# Editing a minibinder against a Pseudomonas VRR-NUC domain-containing protein

The target was a VRR-NUC domain-containing protein from Pseudomonas.

Target sequence: MKSPRPIAHTPRPLRRPKVDWEGMEQATLFSILAVKYPEASRVTWHTPNGGHRHIKVAAEMKRQGVKAGVPDIFVAQARGGWFGLFIEFKAAPPNDARVSPEQTAFLQRLEQQGYYATVCRGVDDALRVIEQYLAQPRTEVVR

Starting binder sequence: SLTDEDYVEGARAMADLLWDFFSEEDPEIAKNLIELGKSRKALIFFKKILLKEFDKGSYEKLRNLKKIMKYLKEVFKEFVKEARKKGLLKNN

Co-folded model of the target and the binder:
Amino acid sequence: MKSPRPIAHTPRPLRRPKVDWEGMEQATLFSILAVKYPEASRVTWHTPNGGHRHIKVAAEMKRQGVKAGVPDIFVAQARGGWFGLFIEFKAAPPNDARVSPEQTAFLQRLEQQGYYATVCRGVDDALRVIEQYLAQPRTEVVR
Amino acid sequence: SLTDEDYVEGARAMADLLWDFFSEEDPEIAKNLIELGKSRKALIFFKKILLKEFDKGSYEKLRNLKKIMKYLKEVFKEFVKEARKKGLLKNN
């Protein structure tokens, strides 16, 4: 018997001829975080940044505030004097894609705003960065 | 401190991951994952076993996805064995 998840007649994407290494590594990362760091996991999310789109859909999304180069992962927990952690996630070598100029520029702008912003390659790299970040003291909120 | 809801959320996420990776190739794992998904008490116990294994740090030196998934599969098999002893999953 299959998972109790809803069964839908959603066609598989015809444009998936390649292994989605990045997606599989991200799913593994989030599952480990949900177990090991449940408090942080509840404020950690993946920003969907991709996919081929019709020009009309892409223009509408841009008008609605979608931006090129937004990092894939945000840990919305302030630590060590940083306001949060942004990760641009790439598959582990040799399956890693290049970091685009838009991605590099976005990471730099986020760092200038007080966020820790970095590139991670593979689930092991991302776990190490997140664990090191979460090991820092929580930022005290002045009330 | 963690609540029962925190344990269920993490355990369910991990069970979903294992289903995606192993359910088609391993019918015994698939059967046990279905049974696990029906029992809140089993999910809470699964989270506790996972946390115990993760606190050992065994996965932190694994450098690739396949090795990490193999480790998680073995943790799941140990969980099933212990859960059966506790009556949280059915014996064969």

Every structure and every effect on binding described here was predicted by computation, and none was measured.

## Variant 1: D6Q, G10F, R63N

With D6Q, G10F and R63N, the binder greatly underperformed its parent, the starting design, in silico. Binder D6 had formed a salt bridge with target R42, while G10 had grazed target A34 and V35, and R63 target D124. The variant could not be placed reliably, so its contacts were unknown. A phenyl ring may have needed more room than the glycine site offered.

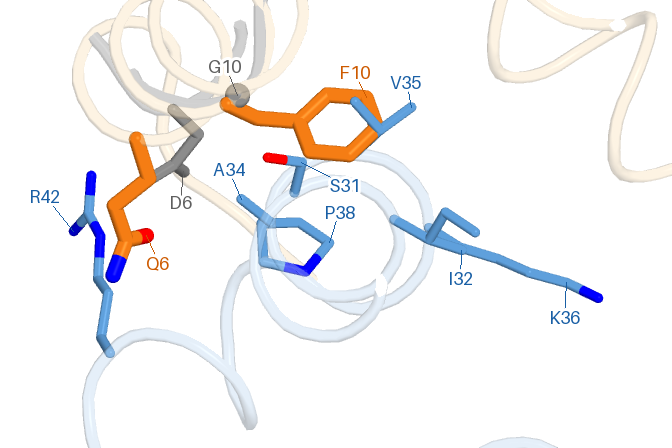
G10F and D6Q laid onto the parent's pose, with old side chains gray, new ones orange, and target S31, I32, A34, V35, K36, P38 and R42 blue. The close-ups each come from a single predicted structure, whose polar contacts are dashed; the text follows the consensus of the predictions, so the two can differ.

## Variant 2: A13N, K47T, L51W

Predicted binding was weaker after A13N, K47T and L51W. Binder N13 preserved the backbone hydrogen bond to target S31, and W51 met target V35 more fully than leucine had. However, binder K47 had lain against that valine and hydrogen-bonded to its backbone, whereas the shorter T47 hardly reached it. The added tryptophan contact apparently did not compensate for the other changes.

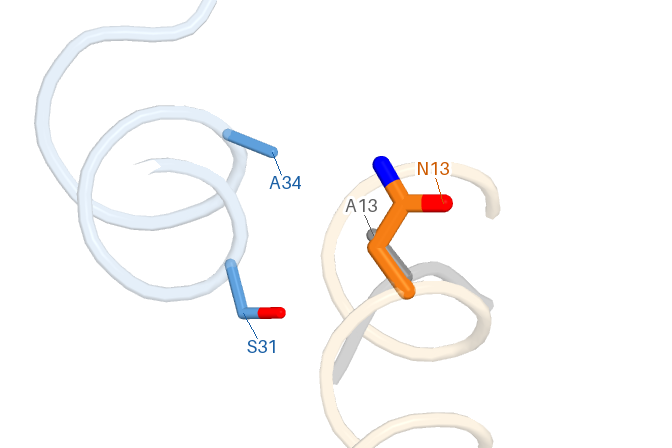
The binder edit A13N beside target S31 and A34.

## Variant 3: I34V, F54Q, R63K

The variant carrying I34V, F54Q and R63K came out far behind in the prediction. In the parent, binder F54 rested against target I32, V35 and K36, whereas I34 had no stable contact and R63 only brushed target D124. No dependable pose emerged. Putting a polar amide where a ring had covered nonpolar surface was a plausible cause, though that edit was not tested alone.

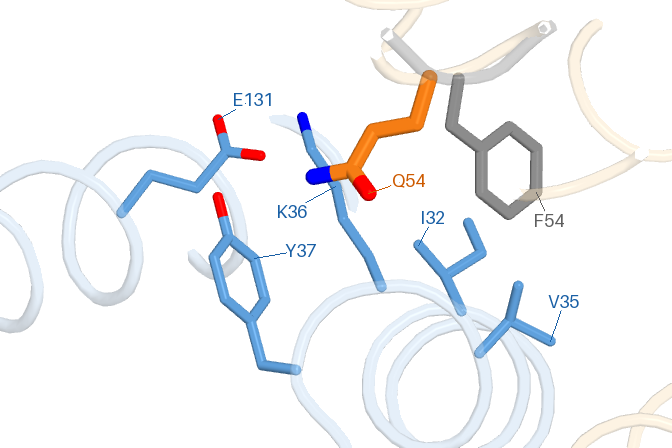
F54Q laid onto the parent's pose, near target I32, V35, K36, Y37 and E131.

## Variant 4: F21M, N92D

Together, F21M and N92D were predicted to strengthen binding greatly, and this variant became the parent. The flexible methionine touched target M24 just as phenylalanine had, and the binder's terminal residue 92 made no lasting contact in either form.

The pose shifted, however. Binder L62 gained contact with target I32, and Y59 settled against target E131. Binder F54 traded its packing against target K36 for a backbone hydrogen bond, while A13 and L17 loosened their hold on target S31. The new seating may have explained the gain, but neither edit could be credited separately.

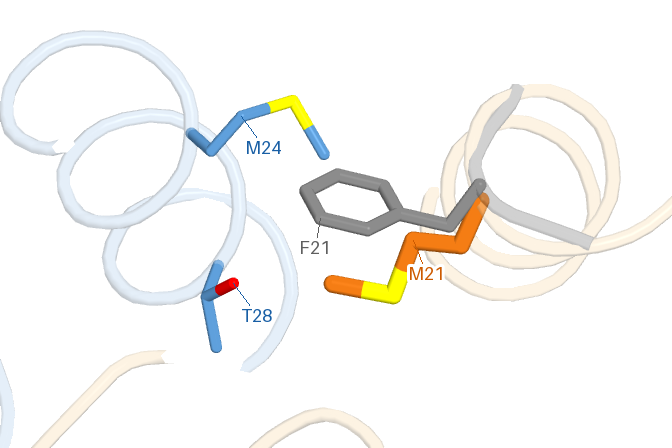
F21M near target M24 and T28, with the old binder laid onto the new pose.

## Variant 5: R12V, L72K

Introducing R12V and L72K left predicted binding far weaker. Binder R12 had no persistent target contact, and L72 only skimmed target T28. The variant had no reliable pose, and the old contacts explained little. One possibility was that a charge at position 72 disturbed the binder's own hydrophobic packing.

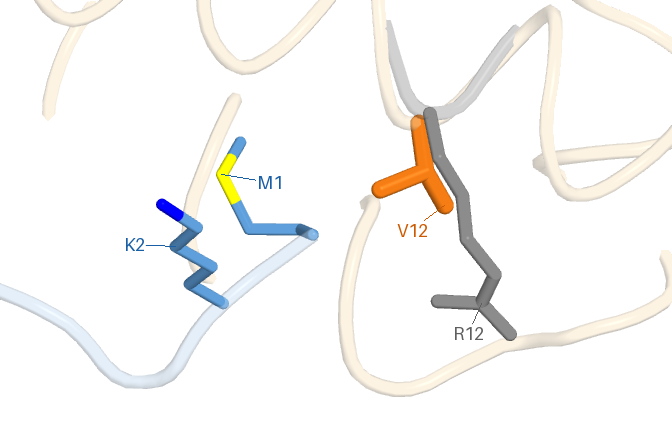
R12V laid onto the parent's pose, with target M1 and K2.

## Variant 6: A11S, L65H, I68F

The combination of A11S, L65H and I68F underperformed in silico. In binder helix 5, L65 had nestled against target W21 and M24, and I68 against target T28 and V123. In the shifted pose, H65 met target T28 instead, and F68 met target T28 and I32. Binder S11 lost alanine's faint contact with target V35. The aliphatic pair may have fitted this largely nonpolar surface better than the rings did.

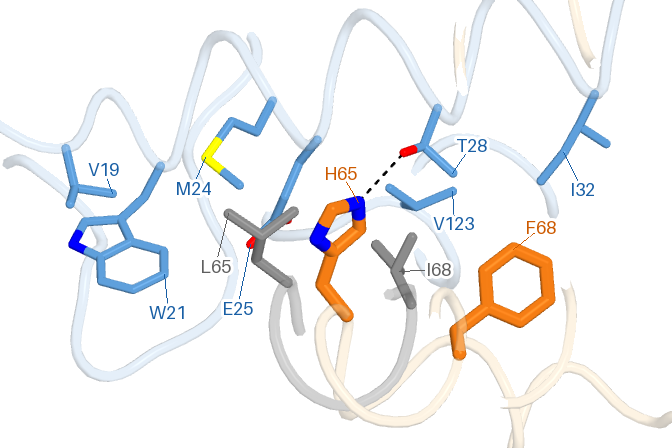
L65H and I68F among target V19, W21, M24, E25, T28, I32 and V123.

## Variant 7: L33I, F54L, L72Y

The edits L33I, F54L and L72Y were predicted to weaken binding. The pose moved, and binder L54 lay against target I32, V35 and K36 without the backbone hydrogen bond that F54 had made to that lysine. Binder Y72 made fuller contact with target T28, while position 33 stayed out of the interface. Hydrophobicity alone may not have replaced the shape of the ring at position 54.

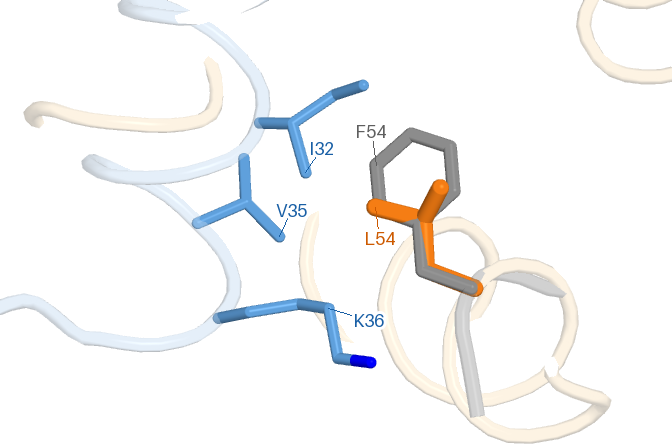
F54L with target I32, V35 and K36.

## Variant 8: D6Q, A13Q, L62I

With D6Q, A13Q and L62I, the prediction was about level, and the parent was kept. Binder Q6 lost the salt bridge to target R42, and I62 retained target V123 and D124 but lost target I32. In the altered pose, binder Q13 leaned on target S31 and R63 paired with target D124. Gains may have balanced losses. Tolerance of D6Q here also pointed toward G10F or R63N as the trouble in variant 1.

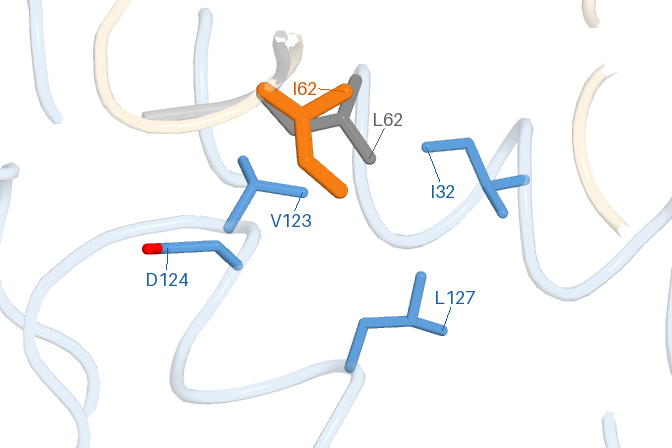
L62I beside target I32, V123, D124 and L127.

## Variant 9: A15Q, D55Q, I68V

Predicted binding hardly changed with A15Q, D55Q and I68V. The smaller binder V68 still reached target T28 but no longer target V123. Position 55 stayed marginal to target K36, and position 15 had no stable partner. Contacts gained elsewhere, including a backbone hydrogen bond from binder A13 to target S31, may have offset the loss.

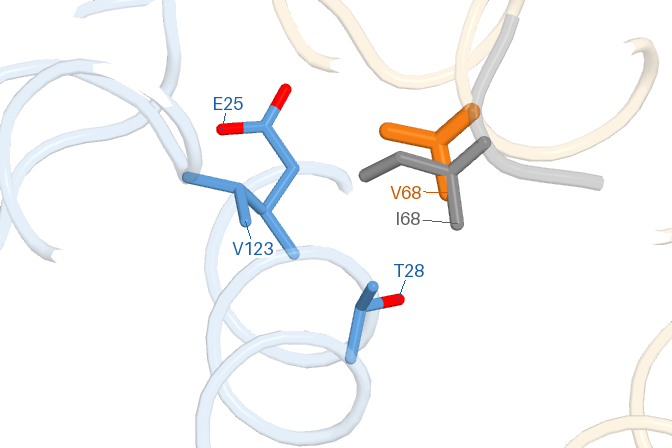
I68V near target E25, T28 and V123.

## Variant 10: L2F, I34K

The pair L2F and I34K performed much like the parent in silico. Binder L2 had only grazed target P38, whereas F2 lay against target P38 and R42. Binder position 34 made no steady contact either way. Aromatic rings often sit well against proline, but here the added contact brought no evident benefit.

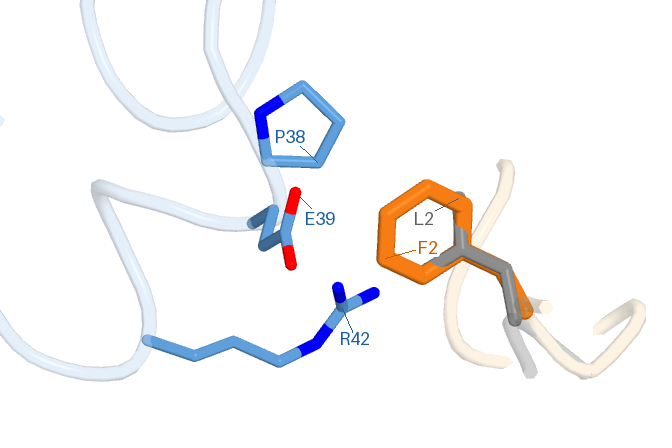
L2F with target P38, E39 and R42.

## Variant 11: R12K, D20G, K56S

After R12K, D20G and K56S, predicted binding was essentially unchanged. None of these binder positions engaged the target consistently, before or after, which probably explained the tolerance. Elsewhere, the exchanges included binder L17 regaining target S31 and binder M21 losing target M24.

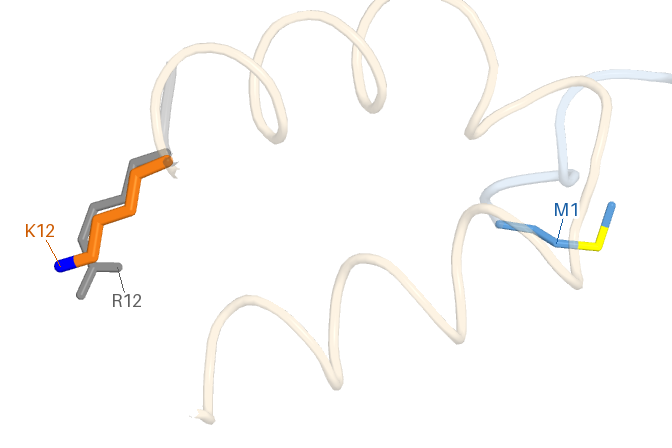
R12K with target M1.

## Variant 12: D6E, A15Y, G37K

The variant with D6E, A15Y and G37K came out about even in the prediction. Binder E6 preserved the salt bridge to target R42 and also rested its longer side chain against that arginine. Binder positions 15 and 37 remained without stable contacts. Either acid seemed able to serve at position 6.

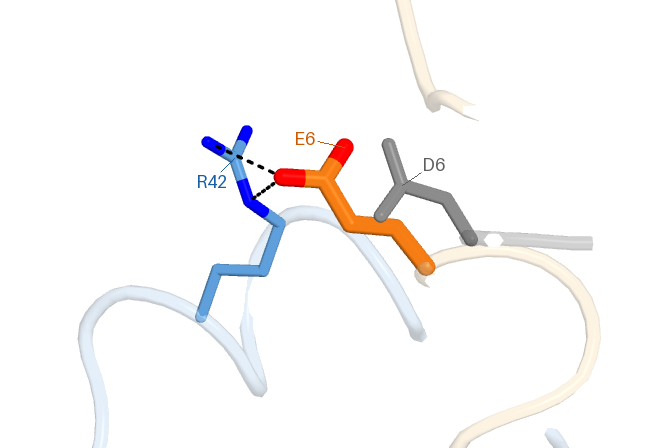
D6E beside target R42.

## Variant 13: D6E, A15Y, M21F

Combining D6E, A15Y and M21F made little difference to predicted binding. This time binder E6 scarcely reached target R42, and binder E9 formed the salt bridge instead. Y15 stayed uninvolved, while the restored F21 contacted target M24 as methionine had. This suggested that methionine was not required to maintain the advantage of variant 4.

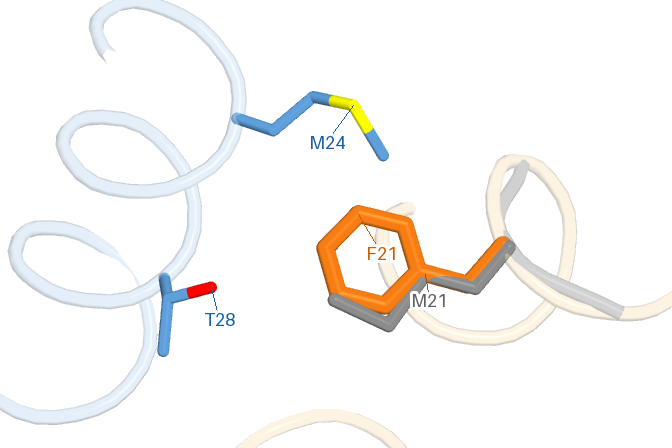
M21F near target M24 and T28.

## Variant 14: L2F, M21F, K47G

With L2F, M21F and K47G, the variant outperformed the parent in silico and replaced it. Binder F2 made fuller contact with target P38, F21 kept target M24, and G47 was as marginal to target V35 as lysine had become. Along binder helix 1, E9 gained a salt bridge to target R42, and A13 and L17 re-engaged target S31. Binder L51 lost its contact with target V35.

Better seating of helix 1 was a reasonable explanation. L2F and M21F had each appeared in neutral variants, so K47G or the combination may have mattered, but the contacts at position 47 did not show how.

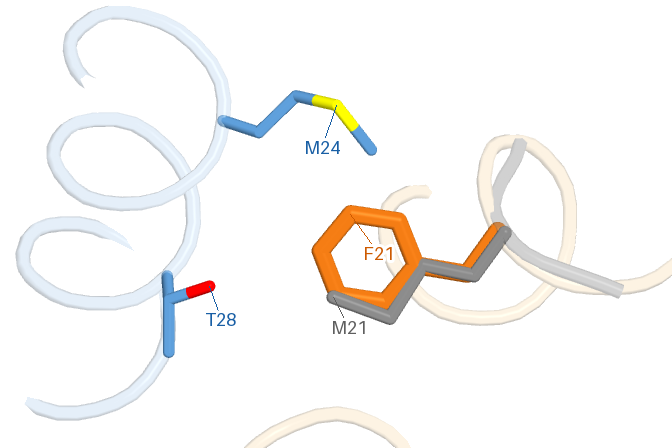
The binder edit M21F with target M24 and T28.

## Variant 15: D55W, R63H

The edits D55W and R63H were predicted to weaken binding sharply. Binder D55 had formed a salt bridge with target K36 in the new parent, whereas W55 found no stable partner. H63 hydrogen-bonded to target D124, which arginine had only brushed. Binder Y59 gained a hydrogen bond to target K36 but lost its packing against target R128 and E131, and L51 lost target K36. These wider losses may have outweighed the new hydrogen bonds.

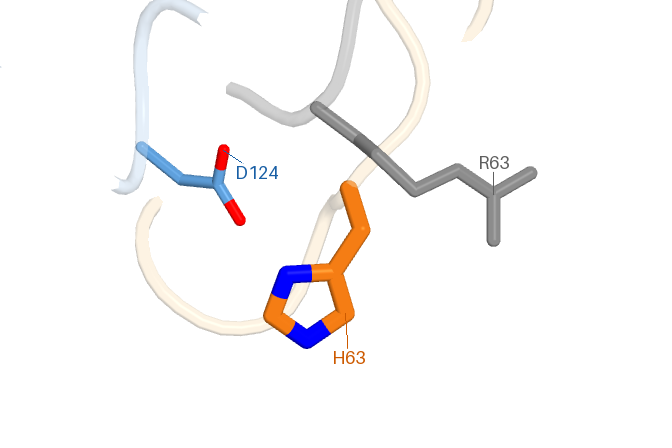
R63H beside target D124.

## Variant 16: D16K, E28K, I34K

Adding lysines through D16K, E28K and I34K put the variant behind in the prediction. None of these binder sites contacted the target steadily, before or after, so any effect was probably indirect, perhaps through the added positive charge. Binder F54 lost its backbone hydrogen bond to target K36, Y59 again lost its packing against target R128 and E131, and binder E60 approached the like-charged target E131.

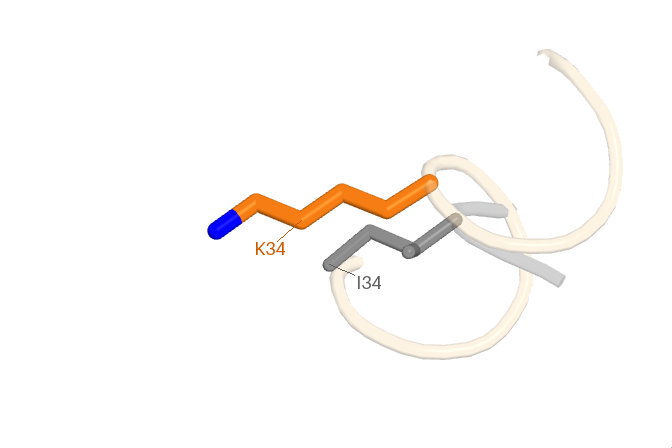
I34K on the binder, with no target residue close enough to be drawn.

## Variant 17: D16K, D55N

Predicted binding held steady with D16K and D55N. Binder position 16 remained outside the interface, and the neutral N55 gave up the salt bridge to target K36. That bridge therefore seemed dispensable, making tryptophan's bulk or R63H a likelier cause of the decline in variant 15. Likewise, D16K alone seemed unlikely to explain variant 16.

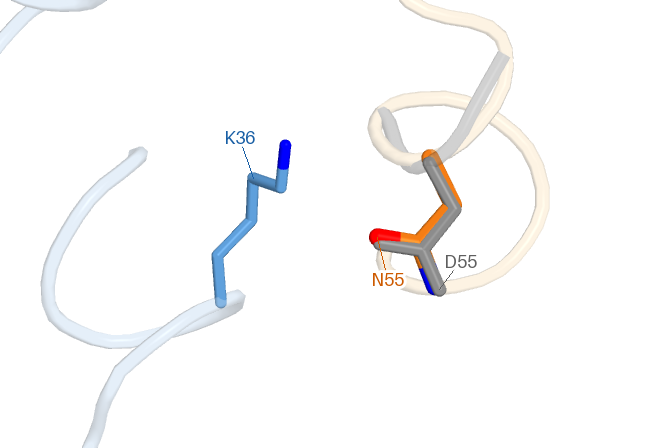
D55N beside target K36.

## Variant 18: L50A, F54Q, L72R

The variant bearing L50A, F54Q and L72R underperformed by a wide margin in silico. Binder L50 had covered target V35, F54 had spanned target I32, V35 and K36, and L72 had lightly touched target T28. No trustworthy pose remained. As with variants 3 and 5, the likely problem was the removal of large hydrophobic side chains, although the individual effects could not be separated.

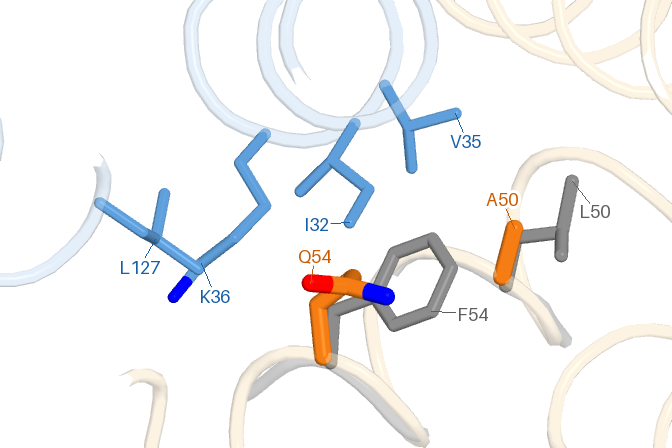
F54Q and L50A laid onto the parent's pose, with target I32, V35, K36 and L127.

## Variant 19: D6E, R12K

The edits D6E and R12K left the prediction about where it was, and the parent was retained. Like aspartate, binder E6 touched target P38 and formed a salt bridge with target R42. Position 12 still had no steady partner, and binder F2 gained contact with target K36. Both edits conserved charge, which probably made them easy to accommodate.

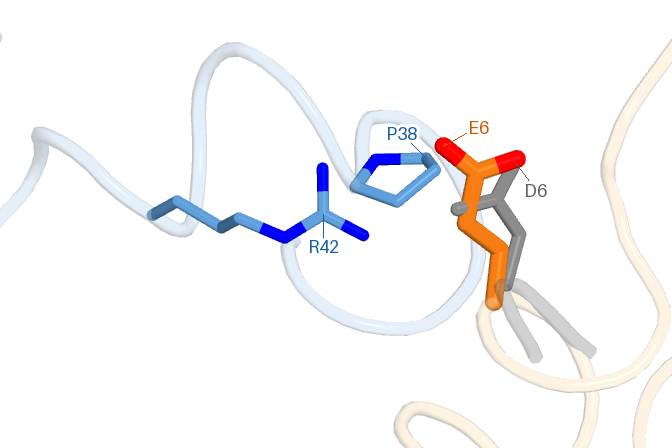
D6E with target P38 and R42.

## The resulting design

Variant 14 was the best design overall, with far stronger predicted binding than the starting design. It carried L2F, K47G and N92D, position 21 having returned to phenylalanine.

Final binder sequence: SFTDEDYVEGARAMADLLWDFFSEEDPEIAKNLIELGKSRKALIFFGKILLKEFDKGSYEKLRNLKKIMKYLKEVFKEFVKEARKKGLLKND

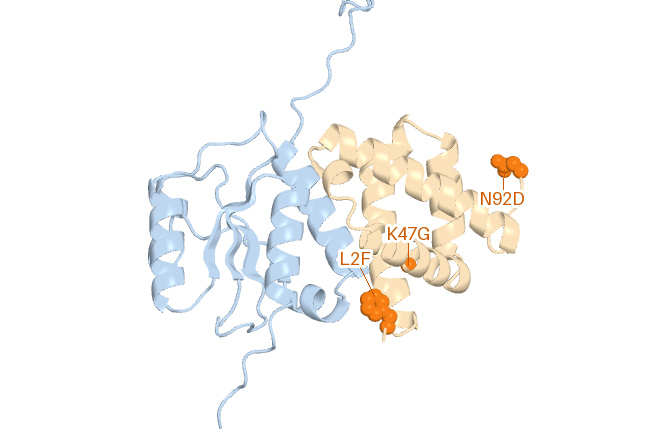
The whole final complex, with the target pale blue, the binder pale orange, and side chains that differ from the start as orange spheres.

## What this target wants from a binder

The predictions favored hydrophobic coverage of the target helix running from W21 to K36. Binder F54 spanned target I32, V35 and K36, supported by L50 and L51. Binder M14, L17 and F21 lined the stretch from target M24 to S31, with methionine also acceptable at binder position 21. The binder's aliphatic L62, L65 and I68 covered a surface including target W21, T28, I32 and V123, while Y59 offered both a ring and a hydrogen bond to the patch of target L127, R128 and E131.

At the edge, the favored design placed a hydrophobic residue at binder position 2 against target P38, and acids at positions 6 and 9 near target R42. Individual salt bridges appeared replaceable, and extra contacts did not by themselves ensure stronger predicted binding.

The predictions disfavored variants that replaced binder F54, R63 or L72, put large rings at positions 10 or 55, exchanged L65 and I68 for rings, or added several lysines together. Because every variant combined edits, these preferences remained inferences. Overall, the predictions favored keeping the hydrophobic face intact, with an aromatic residue at binder position 54 and aliphatic residues at 62, 65 and 68.